The target is an HPr domain-containing protein from Blautia.

Target sequence: MCVQVCFKEVNEIVNFVNKVSEAPFQIDACYGSYMVDAKSIMGMMAIGAGKKVELKIYSDEGVGNLEQLIRTYAA

Starting nanobody: DVQLVESGGGLVQAGGSLRLSCAASGFTFSDYQMYWGRQAPGKGREWVSFIESDGSAKAYASSVKGRFTISRDNAKNTLYLQMNNLKPEDTALYYCAKADLEDEELVISWGQGTQVTVSS

Predicted structure:
């Protein structure tokens, strides 16, 4: 499952990473040719705020409780 | 050759303050975001703080927010962490870090760290 998100400032990245770290499935964040673990604060900060980022969500049963979080930051 | 050298650690009583420094060389310091992390004995590494390359944005782990302040002096190639109201739980090896996206990879450079010990 792939969705696009954008963070307006760095504290949105902190909030996002803290919440996706609770997910039982892997999530990758892609920007250009770069791919980082969406559960990695340093990886997500290296991409940075203000960029359209593609999330690759590795779940066969949807996103569960993360649906609202993804909608909040949807680009 | 990237080098990050931390200093300013030591032994301090709870409620006290310390200021850590990280001297950076081997790269254009002002072009890079910088981080502080820490590792307590027997624990994994924990992210502590982030600062944007120009200092325009900062972020903190919830455990230190309101007590720690990250700053940088790009003219001196130095990163700082002001630590106030220290708690025994803050006891750790503190290190600065530089993260790069290079050729589809996240590459992290770490300093050797400076020990902070907070006694009760």
């Amino acid at each position: 499952m792939c969705v696009q998100v954008c963070f307006k400032e760095v504290n949105e990245i902190v909030n996002f990473v803290n919440k996706v770290s609770e997910a039982p499935f892997q999530i990758d964040a892609c920007y250009g040719s770069y791919m980082v673990d969406a559960k990695s604060i340093m990886g997500m900060m290296a991409i940075g705020a203000g960029k359209k980022v593609e999330l690759k969500i590795y779940s066969d049963e949807g996103v569960g409780n993360l649906e609202q979080l993804i909608r909040t930051y949807a680009a | 050759d990237v080098q990050l050298v931390e200093s300013g650690g030591g032994l301090v009583q709870a409620g006290g303050s310390l200021r850590l420094s990280c001297a950076a060389s081997g790269f254009t310091f002002s072009d890079y975001q910088m981080y502080w992390g820490r590792q307590a004995p027997g624990k994994g590494r924990e992210w502590v703080s982030f600062i944007e390359s120009d200092g325009s944005a900062k972020a903190y782990a919830s455990s230190v927010k309101g007590r720690f302040t990250i700053s940088r002096d790009n003219a001196k190639n130095t990163l700082y962490l002001q630590m106030n109201n220290l708690k025994p739980e803050d006891t750790a090896l503190y290190y600065c870090a530089k993260a790069d996206l290079e050729d589809e990879e996240l590459v992290i450079s770490w300093g050797q760290g400076t020990q902070v010990t907070v006694s009760s």

All structures and binding outcomes here are predictions from modelling, not measurements.

## Mutant 1: A57Q, I108V

Binder A57 in CDR2 touches target V10, and I108 in CDR3 touches target M42. Predicted binding is improved, making this mutant the incumbent. Both contacts survive, and Q57 adds a hydrogen bond to the backbone of target V10. Glutamine's reach may be the reason, though the edits are not tested separately.

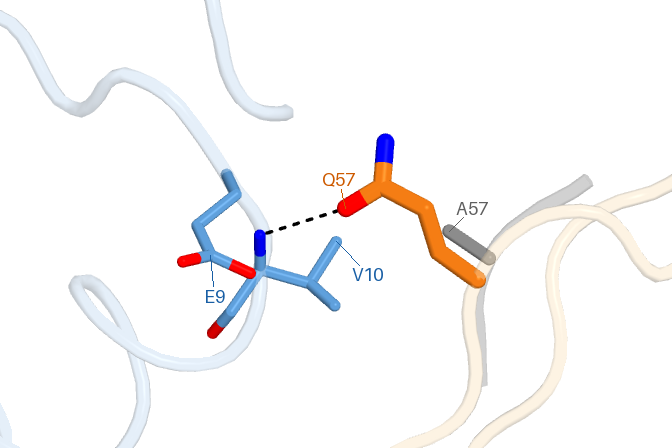
A57Q beside target E9 and V10, with the old side chain gray, the new one orange and target residues blue. Throughout, dashed lines are the polar contacts of just the one model drawn; the text counts only contacts that most of the models share.

## Mutant 2: Y35A, L101T

Y35 in CDR1 rests against target M42 and M45, hydrogen-bonding to the former's backbone. L101 in CDR3 meets target Y34, A46 and I47. The pair is expected to hurt binding badly. The binder cannot be placed reliably, perhaps because both smaller residues give up nonpolar surface.

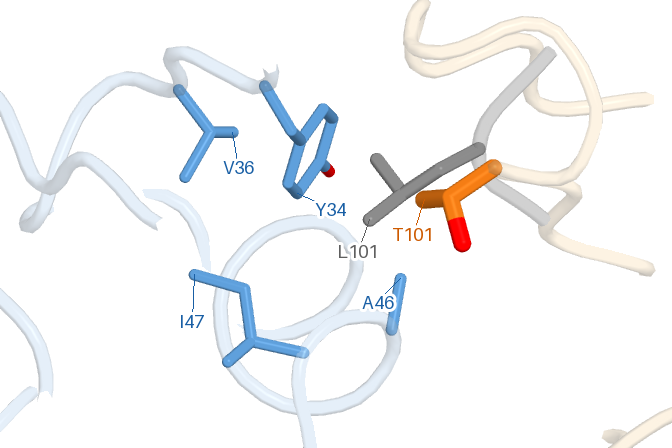
L101T with target Y34, V36, A46 and I47.

## Mutant 3: F50L, L101H, E102D

F50 in CDR2 covers target V10 and M45, L101 occupies its hydrophobic patch, and E102 grazes target Y34. Predicted binding is greatly reduced. No dependable pose emerges, but polar histidine and the loss of the F50 ring are both suspects.

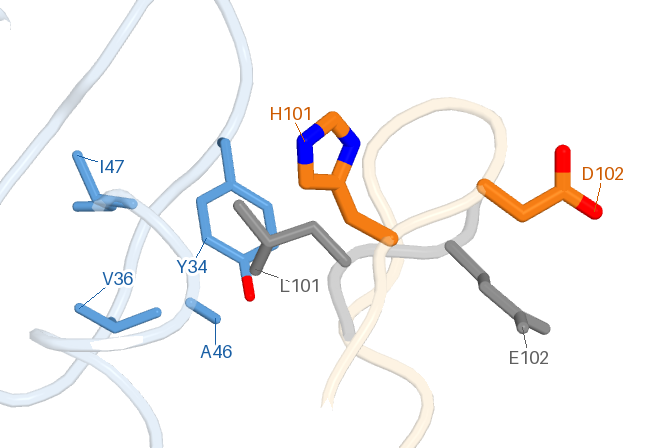
L101H and E102D with target Y34, V36, A46 and I47.

## Mutant 4: Q33N, K58T

Q33 in CDR1 hydrogen-bonds to the backbone of target M45, while K58 in CDR2 brushes target V10 and N11. These edits are predicted to impair binding. T58 keeps the light contacts, but the shorter N33 loses the bond and binder L106 slips off target M42. Either loss could contribute.

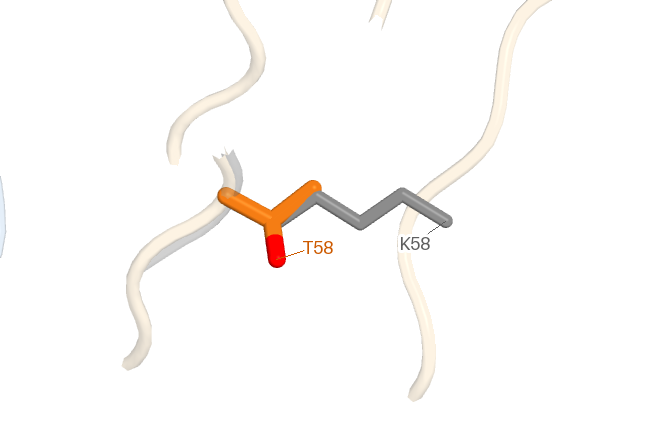
K58T, with no target residue near enough to draw.

## Mutant 5: Q33Y, L101V, L106V

Q33 bonds to target M45, L101 meets target Y34, A46 and I47, and L106 in CDR3 lies over target M42 and G43. Predicted binding falls sharply, leaving the pose uncertain. Valines may be too short to replace these leucines, or tyrosine too bulky.

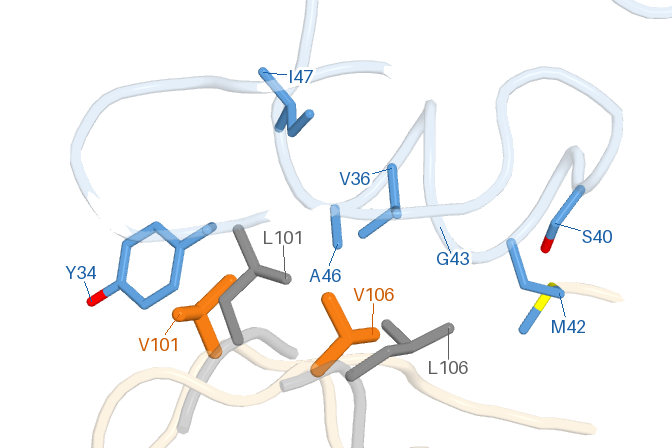
L106V and L101V with target Y34, M42, G43, A46 and I47.

## Mutant 6: Y35D, F50G, L106Y

The three old residues together cover target V10, M42, G43 and M45. Replacing them is expected to hurt binding severely. Y106 reaches target V36 and hydrogen-bonds to the target backbone at M42 and G43, but D35 retains only target M42 and G50 scarcely reaches target M45. The new bonds probably cannot offset stripping F50 and putting a charge against methionine.

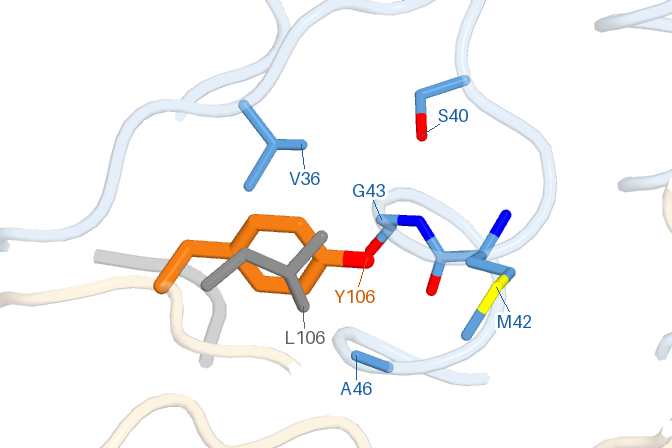
L106Y with target V36, S40, M42, G43 and A46.

## Mutant 7: Q33N, Y35N, E104R

Q33 and Y35 bond to the target backbone at M45 and M42 respectively, and E104 in CDR3 contacts target S33. The combination is predicted to improve binding and becomes the incumbent. Both bonds disappear, N35 still touches target M42, and R104 only skims target S33, Y34 and M35. These contacts do not explain the gain.

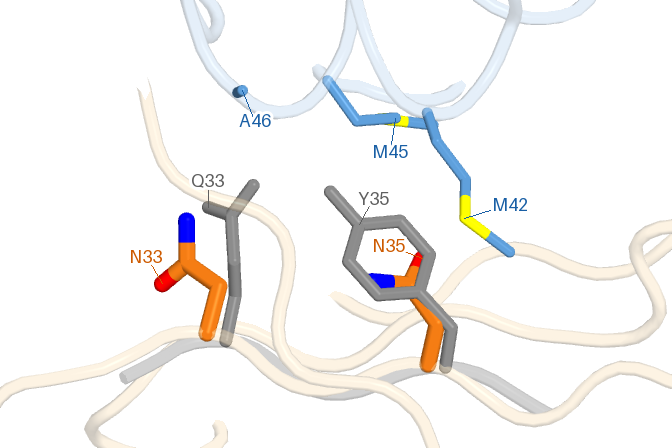
Y35N and Q33N with target M42, M45 and A46.

## Mutant 8: K58V, A97W, A99Y

K58 grazes target V10 and N11. In CDR3, A99 sits against target M42, which A97 just reaches. Predicted binding is much reduced. Both new rings contact target M42, Y99 bonds to its backbone, and the V58 backbone bonds to target N11. However, binder N35 loses target M42 and L101 loses target A46 and I47, suggesting that the bulk displaces useful packing.

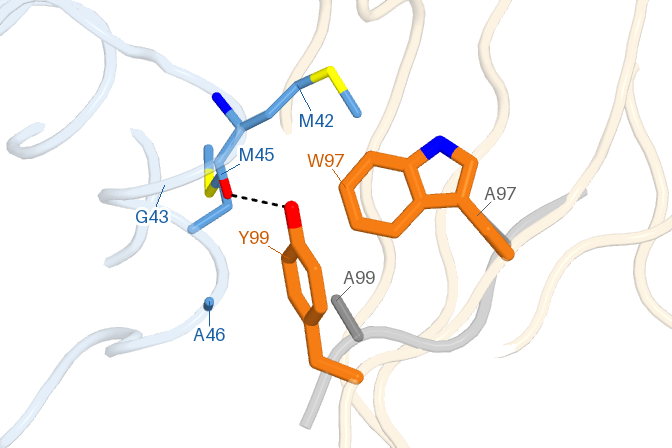
A99Y and A97W with target M42, G43, M45 and A46, the old binder overlaid on the new pose.

## Mutant 9: A97M, L101M

A97 lightly touches target M42, while L101 spans target Y34, A46 and I47. The methionines are expected to hurt binding. M97 presses against target M42, and M101 gains a backbone hydrogen bond to target Y34 but trades target I47 for V36. Branched leucine may fit this patch better.

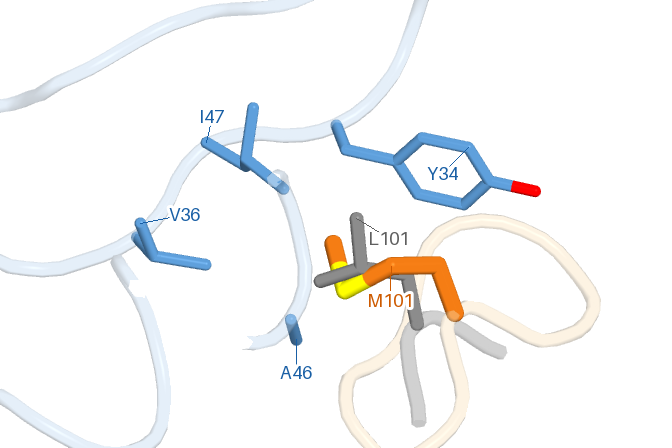
L101M with target Y34, V36, A46 and I47.

## Mutant 10: A59T, R104I

A59 in CDR2 has glancing contacts with target V10, N11, V14 and M45, as R104 does with target S33 through M35. Predicted binding drops steeply. T59 nestles against target V10 and V14 and bonds to target N11, while I104 loses touch with target M35. The contacts hardly explain this, though losing arginine's charge might matter.

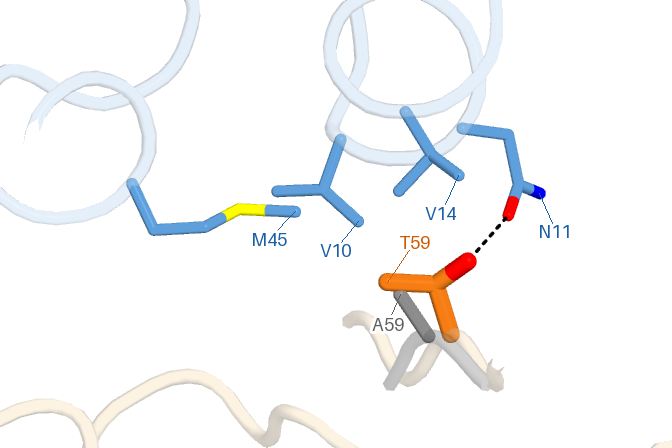
A59T with target V10, N11, V14 and M45.

## Mutant 11: N35Y, V108I

N35 and V108 both contact target M42. Restoring the starting residues is predicted to impair binding. I108 keeps its contact, and Y35 adds packing with target M45 and bonds to the target backbone at M42 and A46. A smaller residue seems preferred at one or both positions, for reasons the contacts do not reveal.

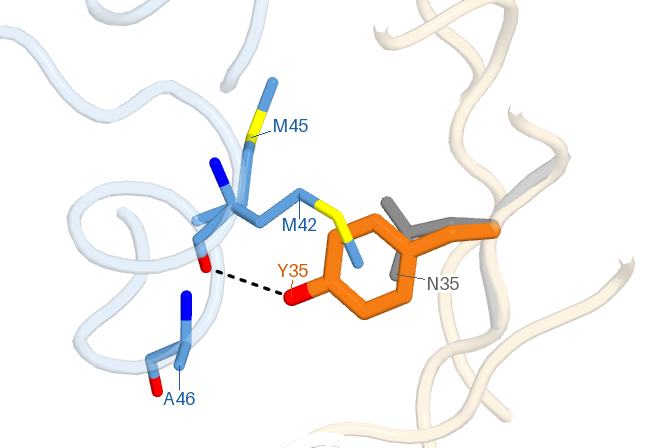
N35Y with target M42, M45 and A46.

## Mutant 12: F50G, K58P, E102Q

F50 bridges target V10 and M45, K58 skims target V10 and N11, and E102 brushes target Y34. Predicted binding is greatly reduced. All three replacements make only faint contact, although binder N33 and E52 gain bonds to the target backbone at M45 and A49. Losing the ring is a likely cost, and proline may strain CDR2.

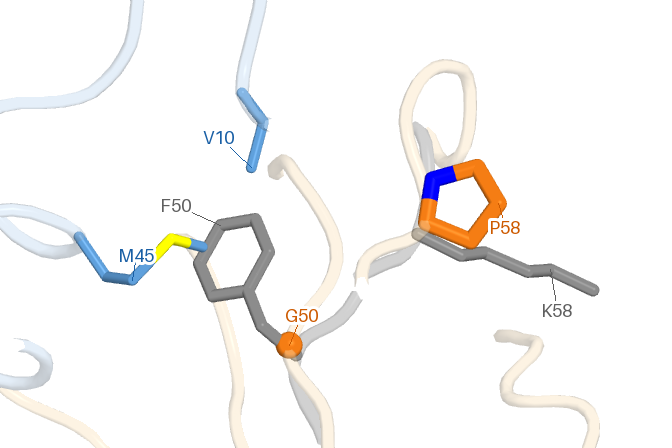
F50G and K58P with target V10 and M45.

## Mutant 13: N33E, F50I, R104M

N33 grazes target M45, F50 covers target V10 and M45, and R104 skirts target S33 through M35. A large loss of binding is predicted. E33 stays peripheral, M104 leans on target S33, and I50 keeps target M45 but loses V10. Binder A59 picks up that contact, yet may be a poor substitute for an aromatic ring.

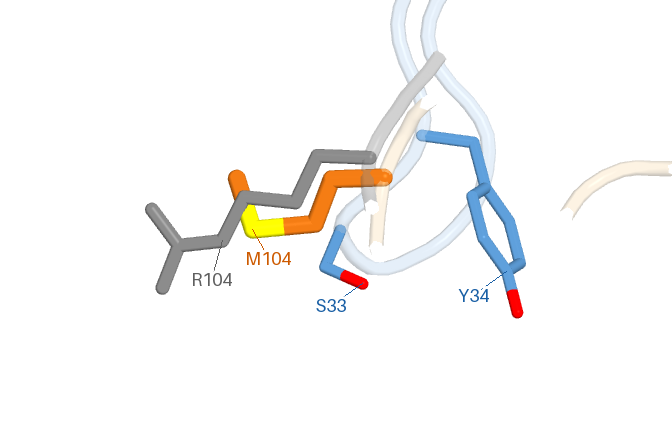
R104M with target S33 and Y34.

## Mutant 14: D103N, L106F, V108K

In CDR3, D103 brushes target Y34, L106 covers target M42 and G43, and V108 also meets target M42. These edits are expected to hurt binding greatly. F106 adds target A46, but N103 and K108 make no lasting contact. Charged lysine probably suits the methionine surface poorly.

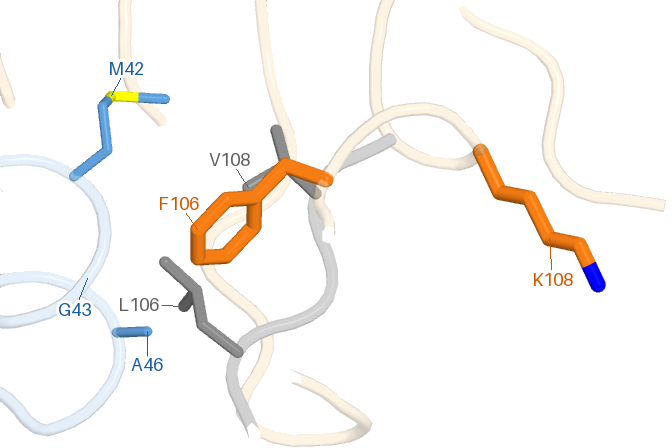
L106F and V108K with target M42, G43 and A46, the old binder overlaid on the new pose.

## Mutant 15: E52S, E105N, V107H

E52 in CDR2 grazes target V10. In CDR3, E105 grazes target Y34 and V107 has no consistent partner. Predicted binding is improved, and this mutant takes over as incumbent. S52 and H107 make no stable contact, and N105 only skims target Y34 and M35. Elsewhere, Q57 loses target E9, but the K58 backbone bonds to target N11 and R104 forms a backbone-to-backbone hydrogen bond with target M35. The benefit may be indirect, through loop positioning or reduced negative charge.

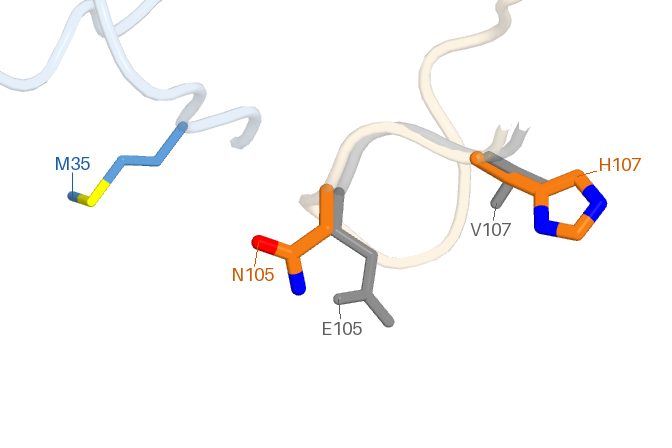
E105N and V107H with target M35.

## Mutant 16: R104I, N105M

R104 holds its backbone bond with target M35, and N105 lightly touches target Y34 and M35. The edits are predicted to impair binding. The bond and light contacts persist, so they offer no explanation. These positions may be exposed enough to favor polar side chains.

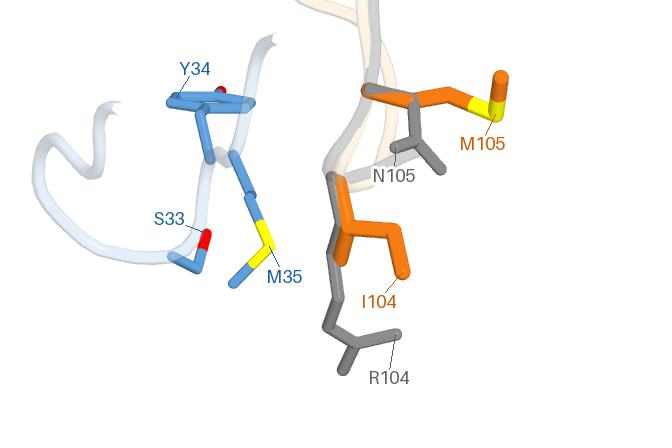
R104I and N105M with target S33, Y34 and M35.

## What the predictions favor

Mutant 15 is the best overall, with predicted binding far better than the start. It carries Q33N, Y35N, E52S, A57Q, E104R, E105N, V107H and I108V.

Final nanobody: DVQLVESGGGLVQAGGSLRLSCAASGFTFSDYNMNWGRQAPGKGREWVSFISSDGSQKAYASSVKGRFTISRDNAKNTLYLQMNNLKPEDTALYYCAKADLEDRNLHVSWGQGTQVTVSS

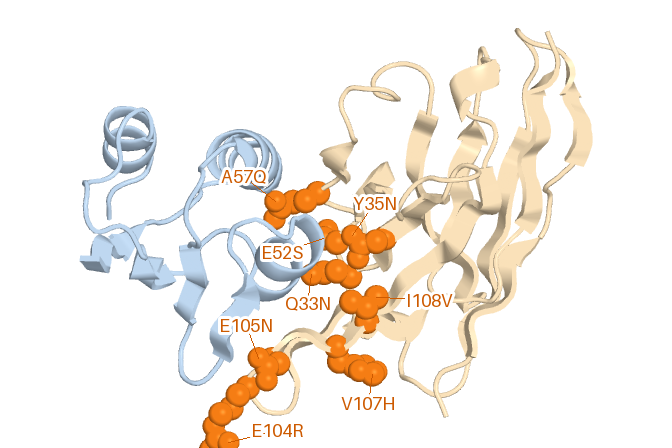
The final complex, with the target pale blue, the binder pale orange and side chains changed from the start as orange spheres.

The predictions favor a hydrophobic core around target M42, supplied by binder L106, V108 and framework W47 and W110, with small, neutral N35 alongside. They also favor aromatic F50 across target V10 and M45, and leucine at binder 101 against target Y34, A46 and I47. Every mutant replacing F50, L101 or L106 fares worse, though always alongside other edits.

Around that core, polar binder residues are preferred: Q57 bonding to the target V10 backbone, K58 and R104 using their own backbones to bond with target N11 and M35, and neutral residues at 52 and 105. The predictions argue against bulk at binder 97 and 99, charges beside target M42, and hydrophobic residues at binder 104. Extra contacts alone are a poor guide, since several mutants gain hydrogen bonds while losing predicted binding.